# Reading a minibinder interface on a DUF4145 protein

A tryptophan, with its broad double ring, stands out in the mostly helical binding site of the target, a bacterial DUF4145 domain-containing protein. The binder is a three-helix miniprotein of 63 residues. Nothing here was measured at the bench: structures and binding effects alike are computed.

Target sequence: MDTQQLTQRIDELIGLGDEALATEWSKKIAGRTKCFLDLEAFYNFRASSISFILKLFGSEHPYYKDFSQLVESAQPSCVKRGKGCLKAIKGEIEKGWLNTAKGLISADIFGDFIEMAEHLLEEGYKDAAVVITGSTLEQHLRTLAEKHGIDLEVEKNGKKIPKKADVINADLVKANVYSKLDQKSVTYWLSIRNDAAHGNYAAYNAEQARLLISAVTEFMGRVSE

Starting binder: LGDYNYSEGQIRAVQNLAFGYFKMYKETGDPDAKALYEANAEFLAQGSPEKAEELRRMVEALQ

Structure prediction before any mutation:
């Protein structure tokens, strides 16, 4: 699902909120005006929105927890808060930074990551450059896996957990997305990334970091689908 | 690391990477994911203390 499809879906969910608000009726109870909504319209809005947020972000993300808590009852104020949450999510998607919620990276932000890595290396920060480059590579692999119908999770003790990058790397080769030679290169590049993340800075030098950026950039451009 | 003026898009991209690795660590216990979260979060803090604070709140909400 691309950015336009995601924002179109959010607009549909906001529309369900508007439909629920259009069912508003009120009644005086103990001298106070209380507002109510049609229960079917409210729960359609709530359930559809929760399903979307859960699918995109999972149950532990603040967007899911906030929506669940704020949109708890069939009242106009709850629907308005729910619409506010959805509009915030739409704004973040339009700015292009939410694509990692399912391990996806849109092609329009790869250039931002590689440009950062190149600038960091030129400024003498080889370790940060390696971390950014390797992290971008891993997100690219997860995007490729999604495009080729490869599961990003494995079941362990009745629980689904994310696959490690080396498993995804092997799965992509099994699916003929790229060669065994590419598999070995990816394995090597990710090992350097892990050394950098763990503070093992002597495991590579600035020249190796520059070659890493160039090689990963070539790979991601060549293996894009 | 915080002396270079990165774009808002670049800063948000690093924030997304850091949060993604935190979620990976939370779900798997993978020490590599933890290290990658911490490395990207440290870089984010040097580039944008505001976005690093936002990341910290998001991380605390998952704990």
């Amino acid at each position: 699902m691309d950015t336009q499809q995601l924002t179109q879906r959010i607009d549909e969910l906001i529309g369900l909120g508007d439909e629920a608000l259009a069912t508003e009726w009120s009644k005086k109870i103990a001298g106070r005006t209380k507002c109510f909504l049609d229960l079917e319209a409210f729960y359609n809005f709530r359930a559809s929105s929760i399903s979307f947020i859960l699918k995109l972000f999972g149950s532990e993300h603040p967007y899911y927890k906030d929506f669940s808590q704020l949109v708890e009852s069939a009242q106009p104020s709850c629907v308005k808060r729910g619409k506010g949450c959805l509009k915030a999510i739409k704004g973040e998607i339009e700015k292009g930074w939410l694509n990692t919620a399912k391990g996806l990276i849109s092609a329009d932000i790869f250039g931002d990551f590689i440009e950062m890595a190149e600038h960091l290396l030129e400024e003498g920060y080889k370790d940060a450059a390696v971390v950014i480059t390797g992290s971008t590579l891993e997100q690219h692999l997860r995007t490729l896996a999604e495009k080729h119908g490869i599961d990003l999770e494995v079941e362990k003790n009745g629980k689904k957990i994310p696959k490690k990058a080396d498993v995804i790397n092997a799965d992509l080769v099994k699916a003929n997305v790229y060669s065994k030679l590419d598999q070995k290169s990816v394995t090597y590049w990710l090992s350097i990334r892990n050394d950098a993340a763990h503070g093992n800075y002597a495991a590579y030098n600035a020249e190796q970091a520059r070659l890493l950026i160039s090689a990963v950039t070539e790979f991601m451009g060549r293996v894009s689908e | 690391l915080g002396d270079y003026n990165y774009s808002e898009g670049q800063i948000r991209a690093v924030q997304n990477l850091a949060f993604g690795y935190f979620k990976m660590y939370k779900e798997t216990g993978d020490p590599d994911a933890k290290a990658l979260y911490e490395a990207n979060a440290e870089f984010l803090a040097q580039g944008s203390p505001e976005k690093a604070e936002e990341l910290r709140r998001m991380v605390e909400a998952l704990q």

Each mutant is made from and compared with the current lead, initially the starting binder. All swaps are in the binder.

## Asp30Trp + Ala61Trp

Loop residue Asp30 rests against target Lys164, while Ala61 in helix 3 has no lasting contact. What happens when both become tryptophan?

Result: The mutant is predicted to bind far worse and cannot be placed reliably on the target. Added bulk or the loss of a negative charge near the lysine may be responsible, but neither swap is tested alone.

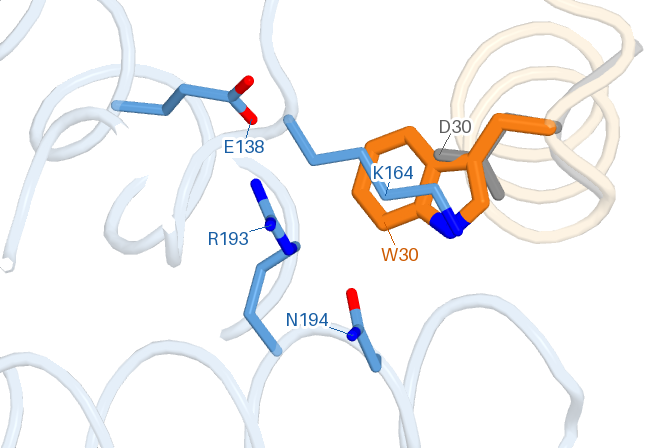
Overlay of Asp30Trp, old side chain gray and new orange, with target Glu138, Lys164, Arg193 and Asn194 in blue. Here and below, any dashes link polar atoms that lie close in one sampled model; the text follows the consensus of the predictions, so the two can differ.

## Leu17Asn

Leu17 in helix 1 touches target Phe113, Ser135 and Gln139. How does a polar side chain of similar size fare?

Result: Predicted binding is far worse, and the docking becomes uncertain. An amide probably pays too much for shedding water at a spot that suits hydrocarbon.

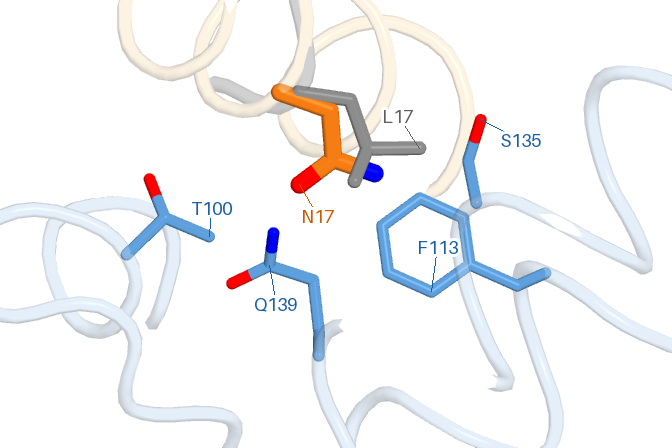
Overlay of Leu17Asn with target Phe113, Ser135 and Gln139.

## Leu36Gln

Leu36 in helix 2 lies against target Arg193 and Ala197. What does glutamine do here?

Result: This mutant is predicted to bind far worse, with no dependable placement. Leucine likely covers the alanine's methyl group and the arginine's carbon stem, a job for which a polar amide is poorly suited.

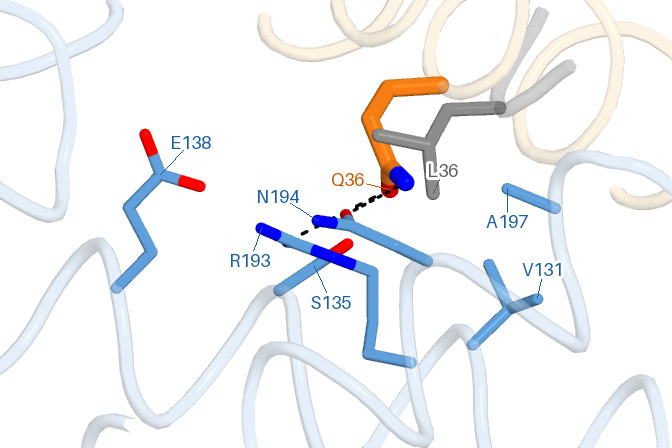
Leu36Gln beside target Arg193, Asn194 and Ala197.

## Phe43Ile

Phe43 in helix 2 contacts target Met116, Leu120 and Ile132. What follows from trading its ring for isoleucine?

Result: The mutant is predicted to bind far better and becomes the current lead. Ile43 nestles against target Ala128, Val131 and Ile132. Binder Ala39 also reaches target Ala197, and binder Asn40 hydrogen-bonds to target Ser135, suggesting that the smaller side chain lets helix 2 sit closer.

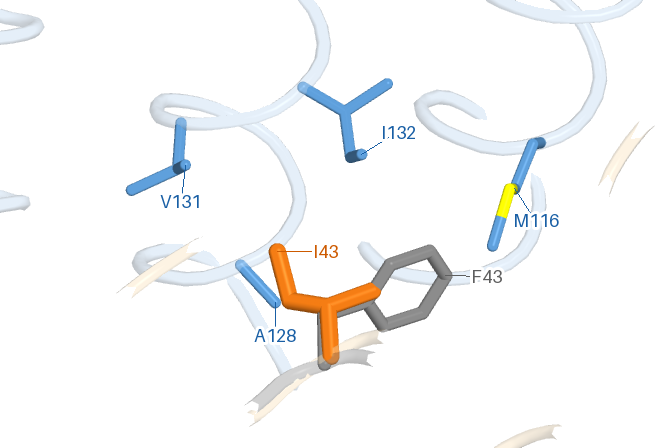
Overlay of Phe43Ile with target Met116, Ala128, Val131 and Ile132.

## Ala35Leu

Ala35 in helix 2 faces target Ala197 and His198. What is the effect of a larger hydrophobic group?

Result: Far worse binding is predicted. Leucine keeps both neighbors, but binder Asp32 loses its hydrogen bond to target Asn194, and binder Ala39 leaves target Ala197. The extra bulk seems to prop the helix away.

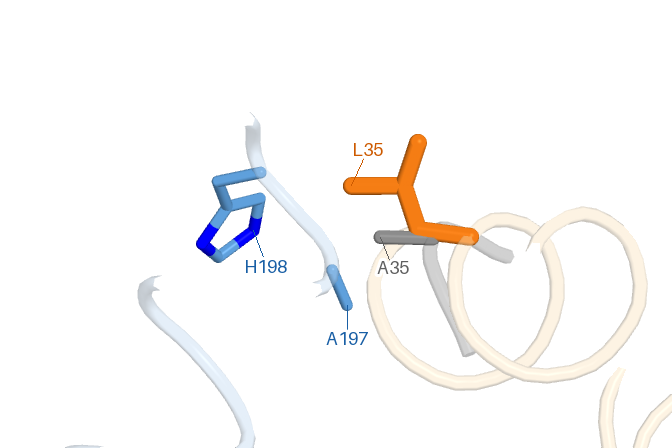
Ala35Leu with target Ala197 and His198.

## Ala13Phe + Asp32Thr

Ala13 in helix 1 touches target Phe113, and Asp32 in helix 2 hydrogen-bonds to target Asn194 and His198. How do phenylalanine and threonine compare?

Result: The double mutant is predicted to bind far worse and finds no convincing position. The ring may crowd the interface, or threonine may miss the carboxylate's hydrogen bonds; the two effects cannot be separated.

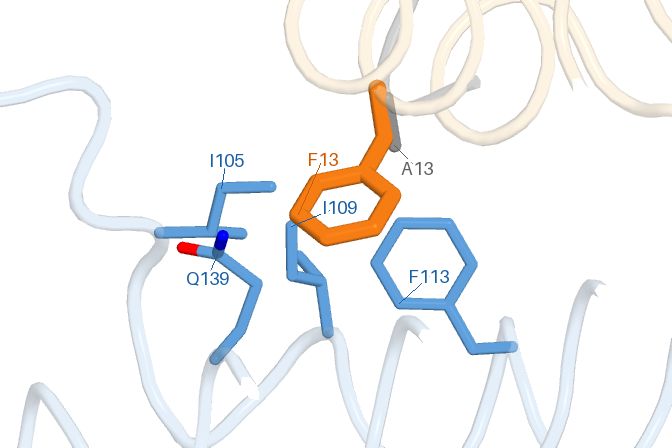
Overlay of Ala13Phe with target Ile105, Ile109 and Phe113.

## Arg12Pro + Lys51Glu

In the current lead, neither Arg12 in helix 1 nor Lys51 in helix 3 consistently touches the target. What comes of proline and glutamate at these positions?

Result: Binding is predicted to be far worse, leaving the binder's placement unclear. Lost side-chain contacts cannot explain this. Proline, lacking a backbone NH, may disrupt helix 1, although the charge reversal could contribute.

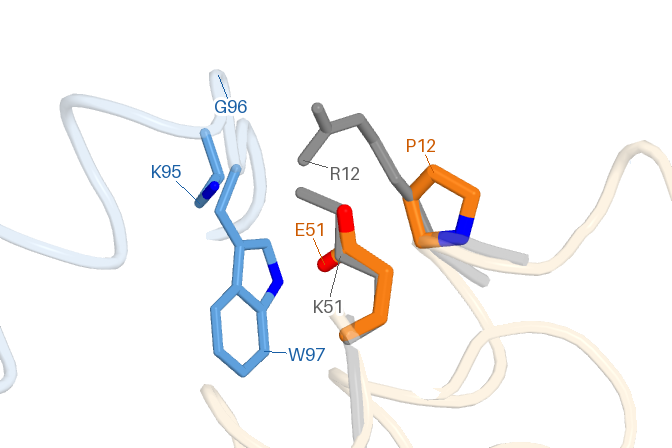
Overlay of Arg12Pro + Lys51Glu with target Lys95, Gly96 and Trp97.

## Ala13Val

Ala13 presents its methyl group to target Phe113. What changes with valine?

Result: The mutant is predicted to bind worse. Val13 meets target Leu104 and Ile109 instead, and binder Leu62 picks up target Asp2, but the hydrogen bond from binder Asp32 to target Asn194 disappears. Branching next to the backbone may fit awkwardly here and nudge the binder.

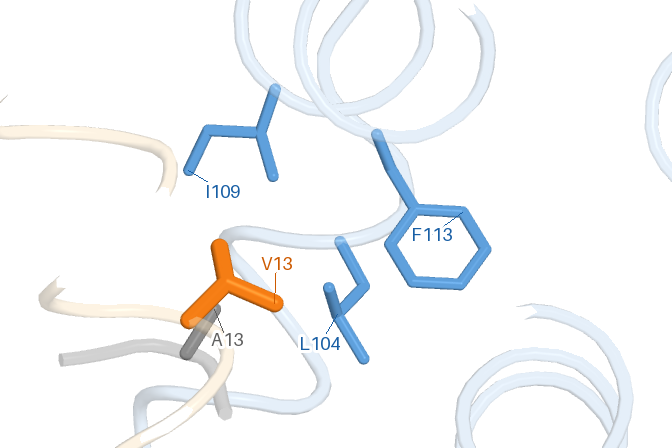
Ala13Val among target Leu104, Ile109 and Phe113.

## Leu1Met + Leu62Ile

Leu1, in the opening loop, leans on target Tyr125, while Leu62 in helix 3 has no regular partner. What do two conservative swaps bring?

Result: Predicted binding is about the same, so the current lead stays. Binder Met1 touches target Leu120, and binder Ile62 touches target Leu6 and forms a backbone hydrogen bond with target Met1. Binder Glu54 also meets target His61. New contacts do not necessarily add up to a gain.

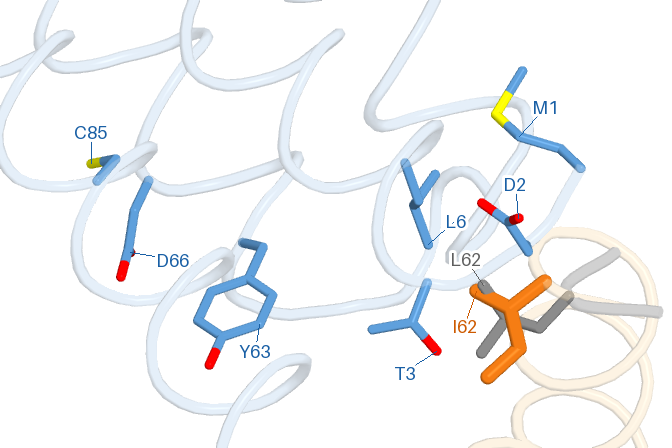
Leu62Ile near target Met1, Asp2, Thr3 and Leu6.

## Lys51Gln

Lys51 in helix 3 makes no stable contact with the target. Does removing its charge matter?

Result: The mutant is predicted to bind about equally well and is not kept. Glutamine finds no partner either, so the positive charge appears dispensable.

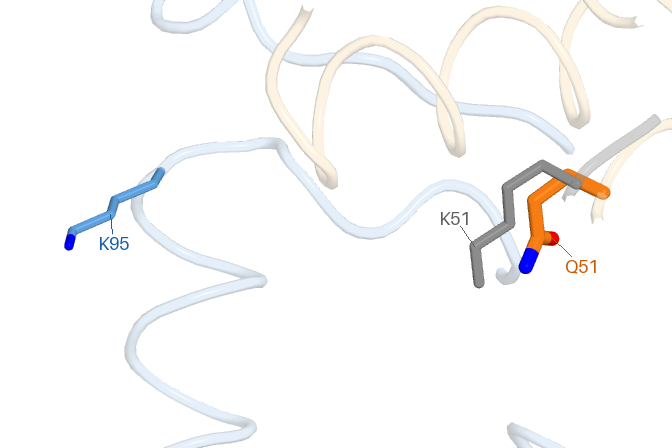
Lys51Gln with target Lys95.

## Lys23Glu + Gly47Ile

Lys23 in helix 1 and Gly47 in helix 2 both lack persistent target contacts. How does the binder respond to glutamate and isoleucine?

Result: Predicted to bind better, this mutant takes over as the current lead. Glu23 grazes target Thr3 and Trp97, Ile47 sits against target Met116, and binder Asn16 gains contact with target Thr100. Isoleucine may add hydrophobic cover and steady the helix, but the credit belongs to the pair.

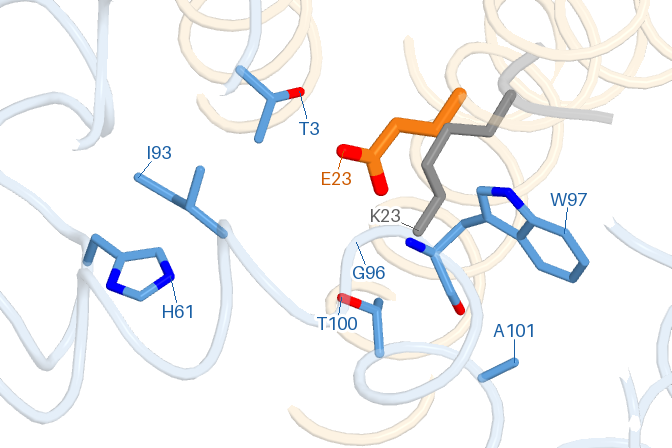
Lys23Glu near target Thr3, Trp97 and Thr100.

## Leu17Phe

Leu17 still lies among target Phe113, Ser135 and Gln139. What does an aromatic ring do in its place?

Result: Better binding is predicted, and the swap is carried forward. Phe17 presses against target Ser135 and Thr136, while binder Asp32 adds packing with target Asn194. The ring probably fills the space more fully while keeping the nonpolar character that asparagine lacks.

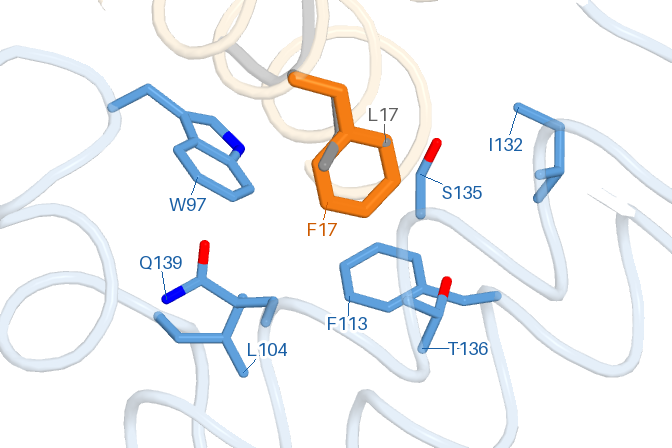
Leu17Phe among target Phe113, Ser135, Thr136 and Gln139.

## Ala13Met

Ala13 remains in contact with target Phe113. How does methionine fare?

Result: The mutant is predicted to bind better and becomes the current lead. Met13 keeps target Phe113 and adds target Ile109. A flexible, unbranched chain can plausibly reach both, where valine or a rigid phenyl ring may fit less easily.

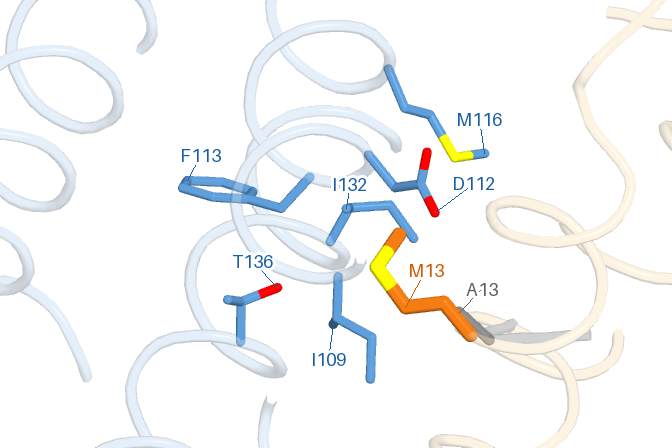
Ala13Met beside target Ile109, Phe113 and Met116.

## Thr28Ser

Thr28, at the end of helix 1, rests on target Pro162. What happens without its methyl group?

Result: Predicted binding is essentially unchanged, and threonine stays. Ser28 only brushes target Ile161 and Pro162. Binder Asn16, Arg57 and Met58 lose their packing with target Thr100, Phe57 and Leu56, respectively, which suggests these contacts contribute little.

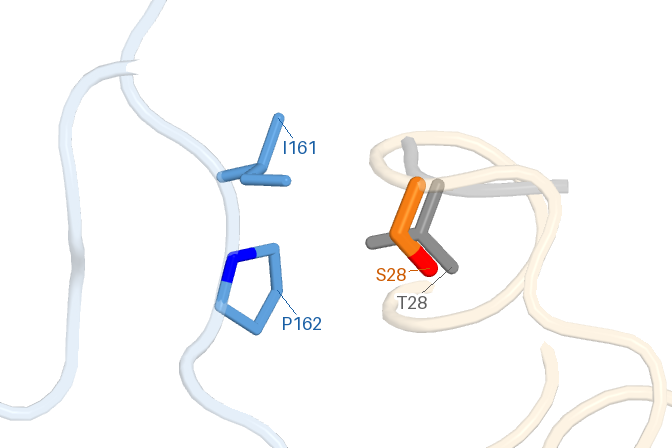
Thr28Ser next to target Ile161 and Pro162.

## Asp30Asn + Ala39Leu

Asp30 touches target Lys164 from its loop, and Ala39 in helix 2 meets target Val131 and Ala197. What follows from neutralizing one and enlarging the other?

Result: This combination is predicted to bind far worse. Asn30 hardly reaches the lysine, while Leu39 keeps both neighbors. Binder Tyr6 trades packing for a hydrogen bond at target His119, binder Val14 leaves target Ile132, and binder Asp32 loses its bond to target Asn194. Leucine may act as a wedge, though the missing charge could also matter.

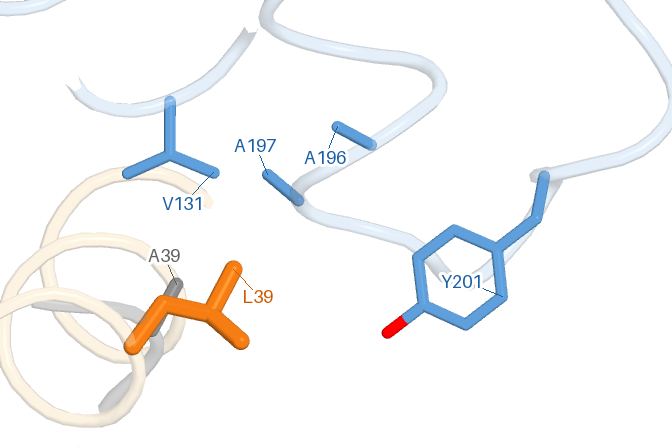
Ala39Leu with target Val131, Ala196, Ala197 and Tyr201.

## Phe17Lys + Leu62Met

Phe17 now contacts target Ser135, Thr136 and Gln139, and binder Leu62 touches target Met1 and Leu6. What do lysine and methionine do there?

Result: The prediction is for far worse binding, so the current lead stands. The binder shifts, and neither new residue holds a contact. Binder Tyr6, Val14 and Asn16 lose their packing with target His119, Ile132 and Thr100. Burying a charge at position 17 is the likelier cause, given the asparagine mutant, but it is not isolated.

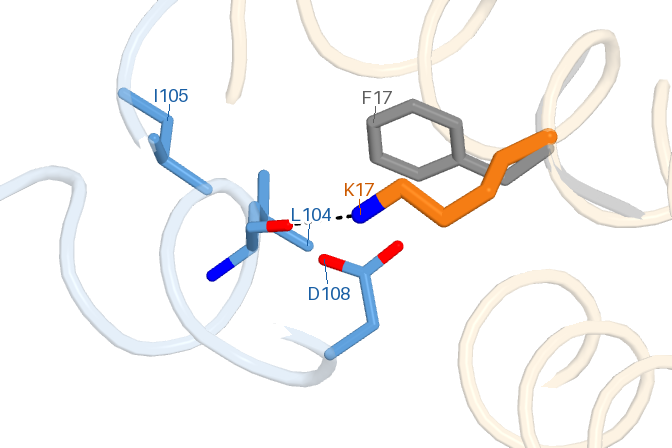
Overlay of Phe17Lys with target Leu104, Ile105 and Asp108.

## What this target wants from a binder

The best design overall carries Ala13Met + Leu17Phe + Lys23Glu + Phe43Ile + Gly47Ile and is predicted to bind far better than the start.

Final binder: LGDYNYSEGQIRMVQNFAFGYFEMYKETGDPDAKALYEANAEILAQISPEKAEELRRMVEALQ

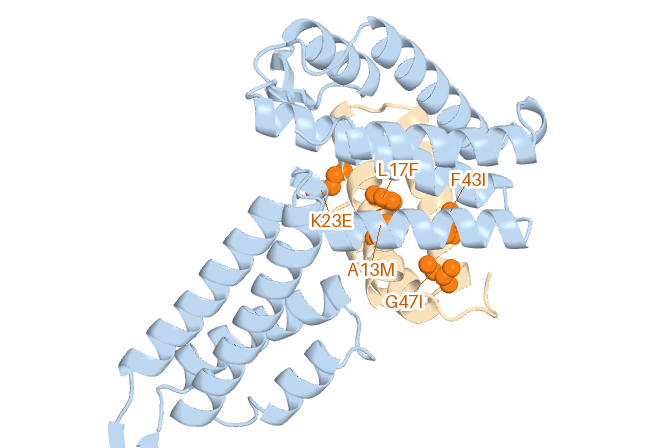
The whole final complex, with the target pale blue, the binder pale orange and side chains that differ from the start as orange spheres.

The predictions favor a closely fitted hydrophobic face on binder helices 1 and 2. In helix 1, that means flexible methionine at 13 against target Ile109 and Phe113, and phenylalanine at 17 against target Ser135, Thr136 and Gln139. In helix 2, it means leucine at 36 across target Arg193 and Ala197 and, above all, compact isoleucine at 43 against target Ala128, Val131 and Ile132. Binder Glu23 and Ile47 are favored as a pair.

Near target Ala197, the predictions prefer small alanine at binder position 35 and probably at 39. Binder Asp32 seems worth preserving, since several poorer mutants lose its hydrogen bond to target Asn194. Positions 1, 28, 51 and 62 tolerate the mild swaps tried. The predictions argue against polar side chains at 17 or 36, extra bulk at 35 or 43, and valine at 13. On the weaker evidence of paired swaps, they also discourage replacing binder Asp30 or putting proline in helix 1.